Biochemist: The target is a BON domain-containing protein from Burkholderiaceae, possibly just one domain of it: MKPLVKRLAIGLSATFLFAGQSAMTFAQTPASTPHASRAEARKANHILEHNVLIALEKEKLDVVDVRVIAKHGDVGLDGEVPNSTDIDKAATIAGQVPGVNSVKNYLTVYEEGGH

The starting design is a 73-residue minibinder: DDDDDDDDDVRYYYFRFRYNDDPFYVYTKRRRRNGRRNRRKRLRRLERRIRRFVRRFLGNGPDFADFEIEFED

Structure prediction before any mutation:
């Protein structure tokens, strides 16, 4: 899970997502000083976003067109789901993830699944 | 099985925003449908939706200054 570092080296823009190092992160993460900085807050938000997506996938929700933003424990959900019942279900599941204080649900139903 | 076209693969997109000199990322998966022909139109539509989402969720966030798109093939 270190291709993100390579993408940074190749990317023409300075933008990148510093993620996907879960196995190396817990194995070699330095934890000498717990400073609450902007970088640490951003990292915590990203971890929470990822955990919410994982929780949705574990409950068999289709998250292909779902986006999650987390900021200071507040979670926003955006995207399209195949059924209207999945809208409320996704918000409920997201609210059960540790660290989530509130959920703002902007999900809509996607009609492309008309089979 | 036929409700999916043969090209129903998933791609990862991320959008970068700047927040008072602090980068903020929106990460999404999307089904790839038409390869490159419709990519620009789909990305513009996706950008507009994500910008609206960020604005509604963060409100008049003090530092929504920039919107960049980066994606992976």
């Amino acid at each position: 899970m270190k291709p993100l570092v390579k993408r940074l080296a190749i990317g023409l823009s300075a933008t990148f997502l510093f993620a996907g190092q879960s196995a190396m992160t817990f194995a070699q993460t330095p934890a000498s000083t717990p400073h609450a900085s902007r970088a640490e807050a951003r990292k915590a938000n990203h971890i929470l976003e990822h955990n919410v997506l994982i929780a949705l996938e574990k409950e068999k929700l289709d998250v292909v067109d779902v986006r999650v933003i987390a900021k200071h424990g507040d979670v926003g959900l955006d995207g399209e789901v195949p059924n209207s019942t999945d809208i409320d279900k996704a918000a409920t599941i997201a609210g059960q993830v540790p660290g989530v204080n509130s959920v703002k649900n902007y999900l809509t139903v996607y009609e492309e699944g008309g089979h | 099985d036929d409700d999916d076209d043969d090209d129903d693969d998933v791609r990862y997109y991320y959008f970068r925003f700047r927040y008072n000199d602090d980068p903020f990322y929106v990460y999404t998966k999307r089904r790839r449908r038409n390869g490159r022909r419709n990519r620009r139109k789909r990305l513009r539509r996706l950008e507009r939706r994500i910008r609206r989402f960020v604005r509604r969720f963060l409100g008049n966030g003090p530092d929504f200054a920039d919107f960049e798109i980066e994606f992976e093939d």

How does it sit?

Structural biologist: Every structure and outcome here is computed, with no binding measurements behind it. The binder's second strand lies along the target, with V26 against target R67 and I69, and D22, K29, R30 and R31 forming salt bridges. From the binder's helix, F53 and F57 rest on the target's sheet around I69, G76 and Y106.

Biochemist: What does F24A/V26S/L58I/E72Q do to the strength of the complex?

Structural biologist: It is predicted to weaken it, and no reliable pose emerges. Binder V26 covers target R67 and I69, F24 grazes I69 and A70, and L58 meets K71. Alanine and serine offer less hydrophobic surface, a plausible cause, though no change is isolated.

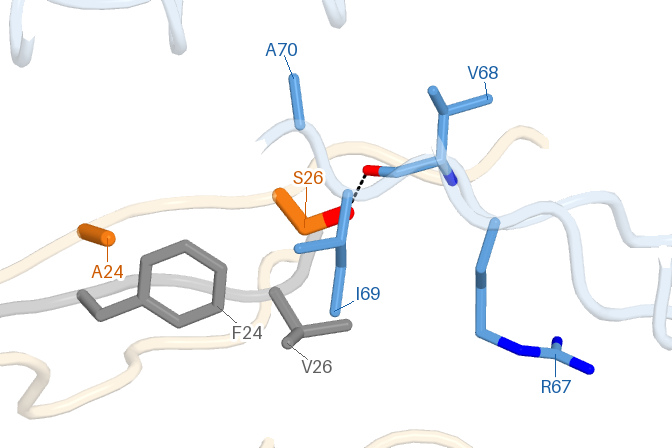
Binder V26S and F24A near target R67 and I69, with old side chains gray, new ones orange and target residues blue. In every panel, a dashed line is a polar contact in that particular model; some don't hold up in repeat predictions, and the text doesn't count them.

Biochemist: True or false: D22T/R30G would outperform the starting design.

Structural biologist: False, the two are predicted to tie. The changes remove salt bridges to target R38, R42 and D65. The pose shifts, however, and new contacts may compensate, including a backbone hydrogen bond between binder Y27 and target V68.

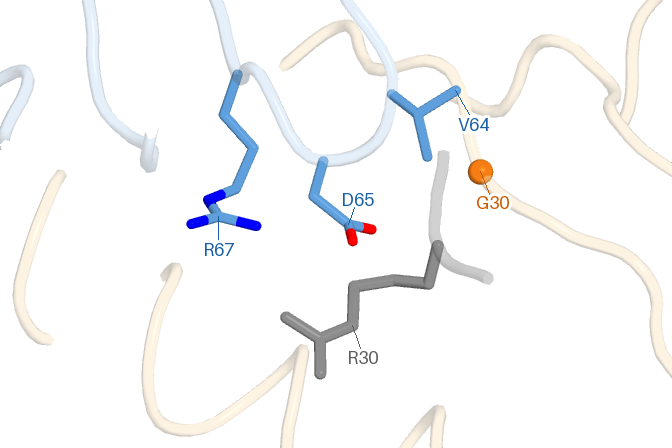
Binder R30G beside target V64, D65 and R67.

Biochemist: Does P23Y/F24V/R56V leave binding unchanged?

Structural biologist: Yes, predicted binding is about the same. Binder Y23 still meets target R42, and V24 settles against target I69. Binder V56 touches target Y106 but loses the backbone hydrogen bond. The shifted pose seems to trade contacts evenly.

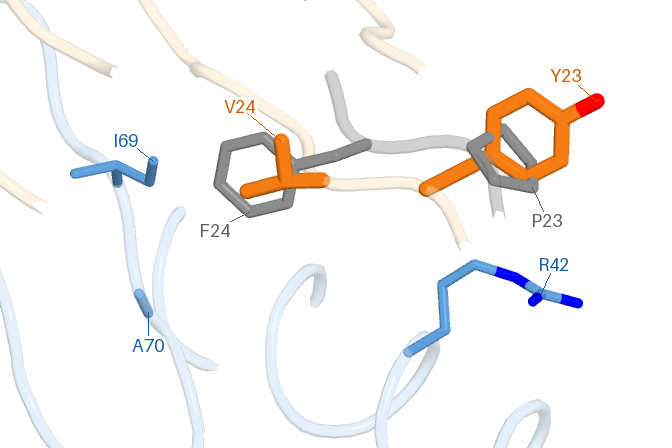
Binder F24V and P23Y near target R42, I69 and A70.

Biochemist: How does D22N/F53Y/F57Y affect recognition of the target?

Structural biologist: Predicted recognition suffers badly, leaving no dependable pose. Both binder phenylalanines lie over target G76, whose missing side chain lets rings approach the sheet. Added hydroxyls may be hard to bury there, although binder D22 also loses its charge.

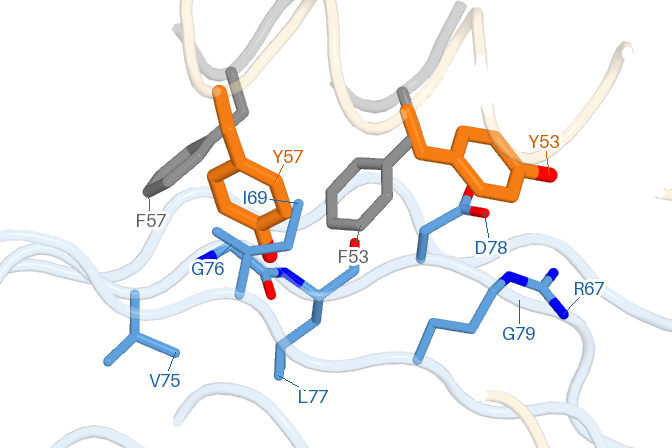
Binder F57Y and F53Y, laid onto the earlier pose, over target I69, G76 and D78.

Biochemist: Does binding get worse or better with P23T/E70Y/E72D?

Structural biologist: Better, by prediction, and this mutant becomes the best design so far. Binder T23 keeps the contact with target R42, while Y70 and D72 have no lasting partner. The pose shifts, bringing binder Y12 to target L53 and E57, and binder Y14 to target H46. Removing proline may let the strand settle, but that is an inference.

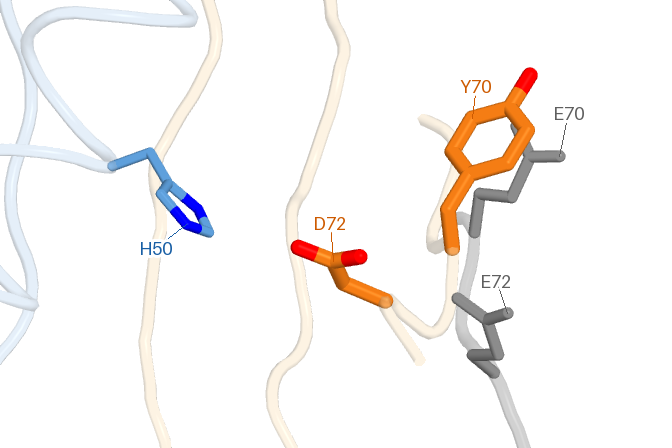
Binder E70Y and E72D with target H50, the old binder laid onto the new pose.

Biochemist: Does Y14H/R31L/R49L/F57L help or hurt?

Structural biologist: It hurts predicted binding greatly, and the binder cannot be placed reliably. Its F57 spans a patch including target I69, G76, K104 and Y106, which leucine probably covers less well than a flat ring. The accompanying changes could contribute.

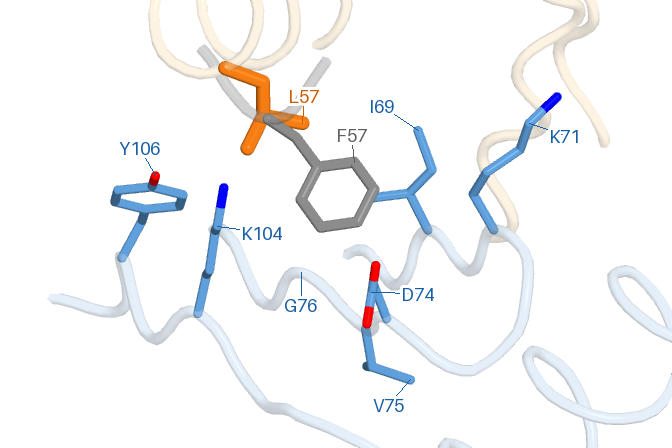
Binder F57L against target I69, G76, K104 and Y106.

Biochemist: What does Y12N/Y25I/L46Y/F57W do to the strength of the complex?

Structural biologist: It weakens the modelled complex sharply, leaving the pose uncertain. Tryptophan may be too bulky for the site binder F57 occupies. The binder also loses the rings of Y12 and Y25, which lean on target L53 and H46, so the blame cannot be assigned.

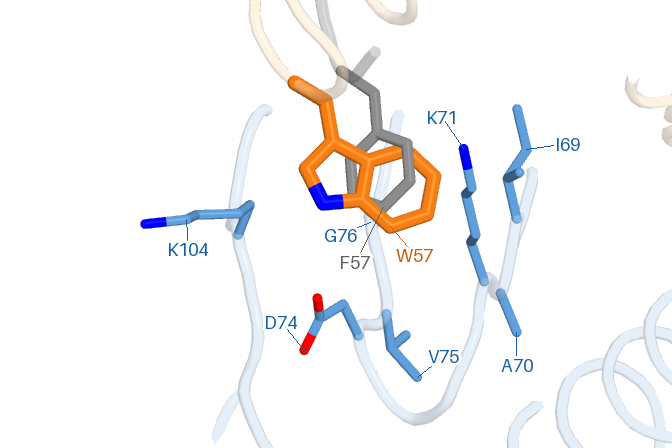
Binder F57W among target I69, K71, G76 and K104.

Biochemist: True or false: Y12H/Y25M/T28W/F53R would outperform the best design so far.

Structural biologist: False, it is predicted to underperform by a wide margin, with no trustworthy pose. Binder F53 sits among target R67, I69 and Y106. Arginine there would probably bury a positive charge beside another, and tryptophan at binder position 28 might crowd that same R67.

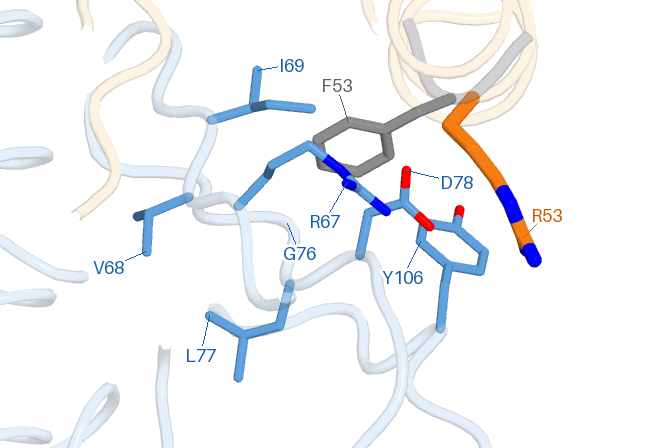
Binder F53R among target R67, I69, D78 and Y106.

Biochemist: Does F17A/D22A leave binding unchanged?

Structural biologist: No, predicted binding goes down. Binder F17 only brushes target I69, and D22 has no stable partner. The new A22 reaches I69, but binder V26 loses it, and binder T23 and Y27 leave target R42 and E49. Perhaps F17 helps support the second strand.

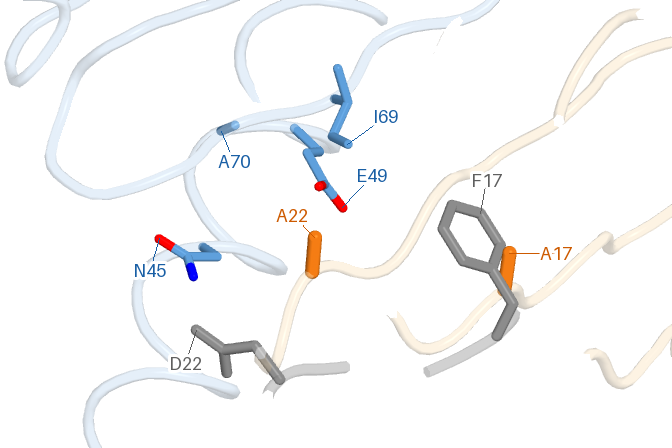
Binder D22A and F17A near target E49 and I69, the old binder laid onto the new pose.

Biochemist: What is the effect of R49D/R56L/F57L on recognition?

Structural biologist: Predicted recognition suffers severely, and no convincing pose remains. Binder R49 lies against target R67, where an acid looks attractive, but binder R56 and F57 both rest on target Y106. Disturbing that patch may outweigh any charge benefit.

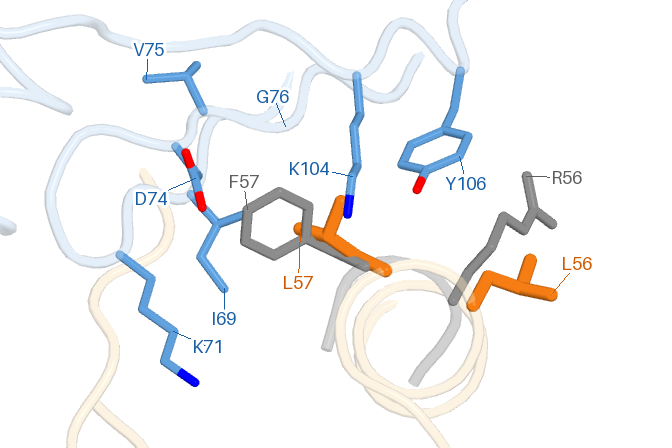
Binder F57L and R56L, laid onto the earlier pose, near target I69, K104 and Y106.

Biochemist: Is binding worse or better with Y27L/R49G/F53H/R56K?

Structural biologist: Worse, the prediction says. Binder L27 keeps the backbone pairing with target V68 but loses target H46, while G49 scarcely reaches target R67. Binder H53 retains most of phenylalanine's neighbours, and K56 still holds target Y106. Thinner packing and a more polar ring may explain the drop.

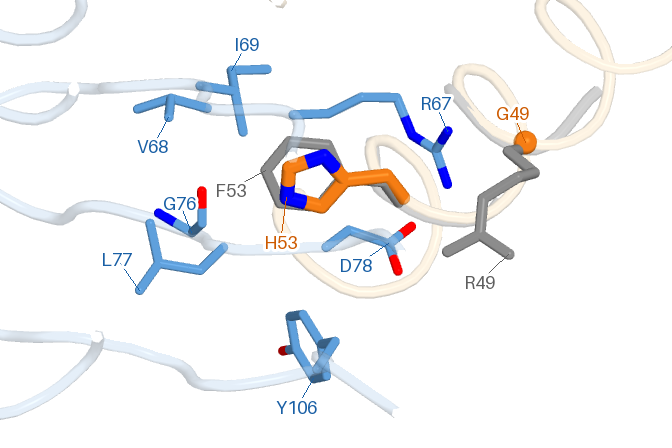
Binder F53H and R49G near target R67, D78 and Y106, the old binder laid onto the new pose.

Biochemist: Does D21N/R56K/D72R help or hurt?

Structural biologist: It hurts predicted binding. Binder K56 stays against target Y106 without the backbone hydrogen bond, N21 only skims target R38, and R72 makes no steady contact. Since lysine keeps that bond in the previous mutant, the contacts offer no clear explanation.

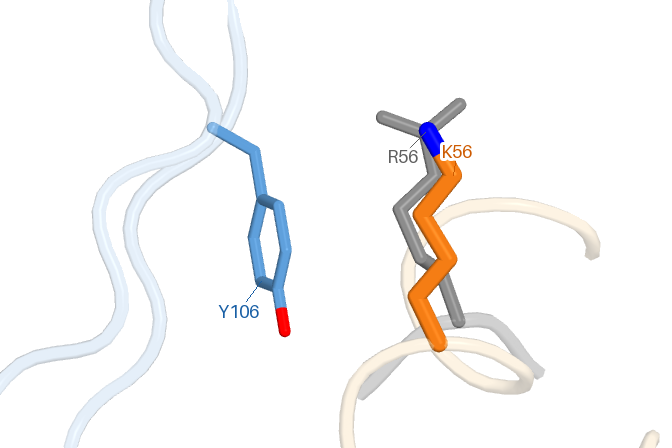
Binder R56K beside target Y106.

Biochemist: What does F24M/R49L/I50F do to the strength of the complex?

Structural biologist: Nothing notable is predicted, so it is not carried forward. Binder M24 touches target I69 as well as K71, and binder L49 and F50 still lean on target R67. Binder Y12 loses its hydrogen bond to target E57 but gains target H50. The changed positions seem to tolerate these hydrophobic side chains.

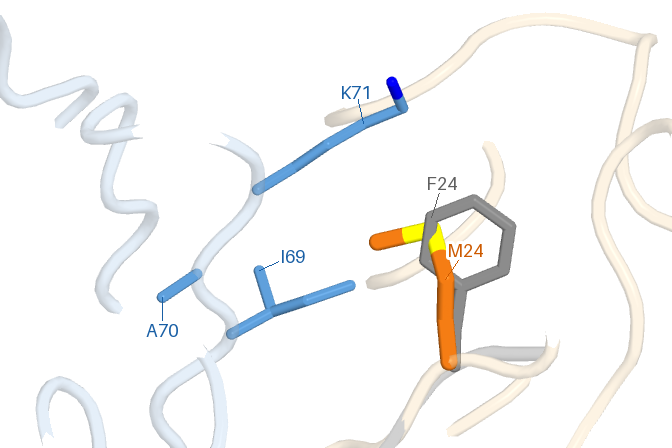
Binder F24M near target I69 and K71, the old binder laid onto the new pose.

Biochemist: True or false: Y12F/R49E/L58I would outperform the best design so far.

Structural biologist: False, it is expected to underperform. Binder E49 gains a salt bridge to target R67, but F12 cannot hydrogen-bond to target E57. Binder I58 and Y14 also lose touch with target K71 and H46. Together, those losses seem to outweigh the new pair.

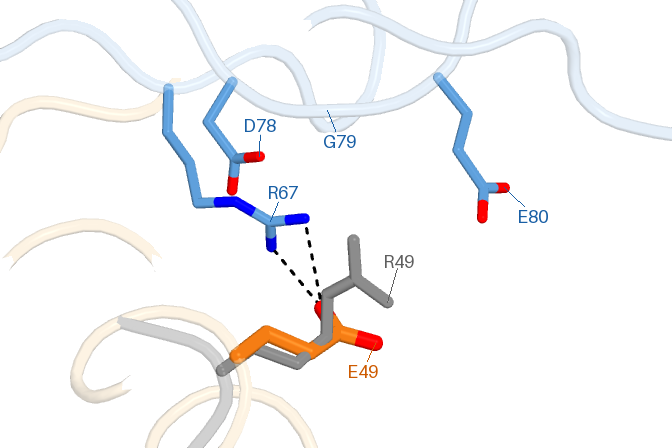
Binder R49E near target R67, D78 and E80.

Biochemist: Does N20G/Y25D leave binding unchanged?

Structural biologist: No, predicted binding goes up, making this the best design so far. Binder D25 hydrogen-bonds to target H46, while binder Y27 gives up its own bond there. The gain comes despite like charges meeting, binder D25 near target E49 and binder R16 near target R42. Binder G20 has no steady contact but may ease its loop, so either change could be responsible.

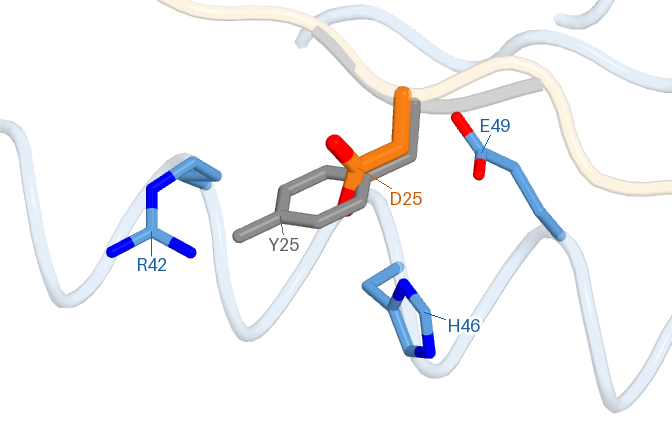
Binder Y25D near target R42, H46 and E49.

Biochemist: How does recognition respond to D21G/F24D/R30M/D72E?

Structural biologist: It is predicted to suffer. Binder D24 swaps packing against target K71 for a salt bridge, while M30 loses the bridge to target D65. The pose shifts and binder Y12 comes away from target L53, I54 and E57, which may be the greater cost.

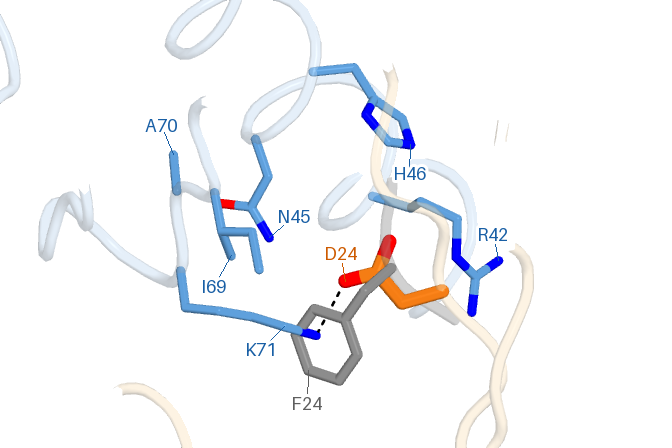
Binder F24D near target I69, A70 and K71.

Biochemist: Does binding get worse or better with V10Y/D22E/I69V/F71E?

Structural biologist: Better, as computed, and this is now the best design so far. Binder Y10 rests against target V64, which valine hardly reaches, and the salt bridge from binder position 22 moves from target R38 to K71. Longer reach may help at both sites. The binder's own V69 and E71 make no lasting contact, though indirect effects are possible.

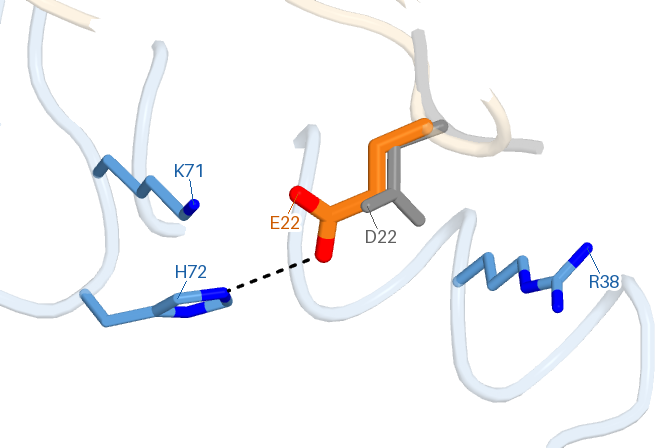
Binder D22E with target R38, K71 and H72.

Biochemist: Does F17W/T23E/F57N help or hurt?

Structural biologist: It hurts predicted binding a great deal. Binder E23 gains a salt bridge to target R42, and W17 has no stable partner. Binder N57 keeps only target I69 and Y106 from the ring's broad patch, and binder F53 loses Y106. Uncovering the sheet is the likeliest cause.

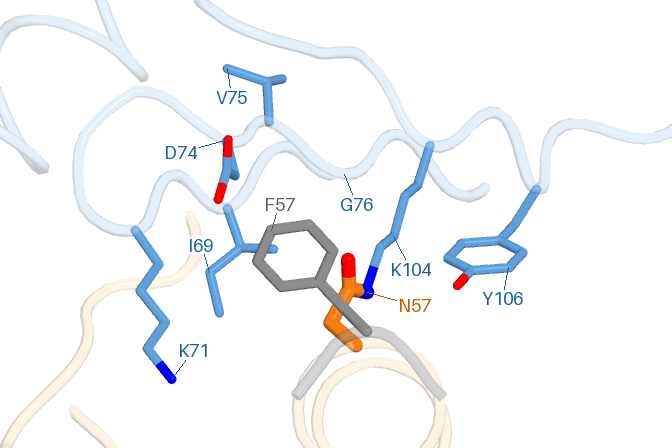
Binder F57N over target I69, G76, K104 and Y106.

Biochemist: Which design is best overall?

Structural biologist: The one carrying V10Y/N20G/D22E/P23T/Y25D/I69V/E70Y/F71E/E72D, predicted to bind far better than the start, with a confidently modelled interface: DDDDDDDDDYRYYYFRFRYGDETFDVYTKRRRRNGRRNRRKRLRRLERRIRRFVRRFLGNGPDFADFEVYEDD

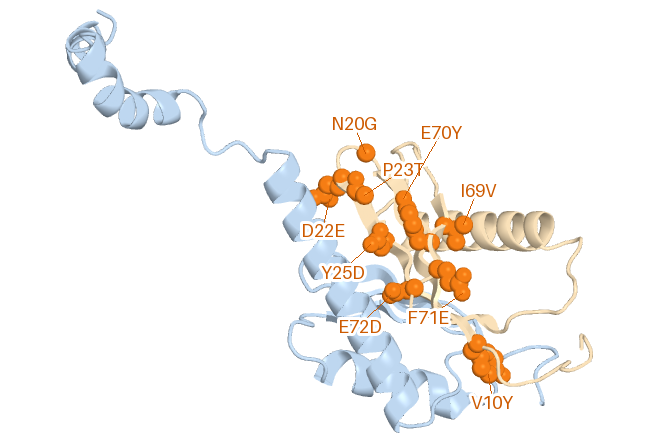
The final complex, with the target pale blue, the binder pale orange and side chains that differ from the start as orange spheres.

Biochemist: What does this target want from a binder?

Structural biologist: The predictions favor phenylalanines at binder positions 53 and 57, covering the target's sheet around I69, G76 and Y106, flanked by binder R56 and L58. Every mutant replacing either ring fares worse, and far worse whenever F57 goes, though always alongside other changes.

They also favor a binder strand whose backbone pairs with target V68 and D65 through Y27 and K29, with hydrophobic V26 against target R67 and I69. Binder tyrosines 12, 14 and 27 cover the target's helix, and Y10 reaches target V64. At the edges, the favored design offers target H46 a hydrogen-bond partner at position 25 and target K71 an acid at position 22.

Binder positions 24, 49 and 50 appear to accept some hydrophobic alternatives. What the predictions discourage is making the central rings bulkier, smaller or more polar, or giving up packing to gain a salt bridge.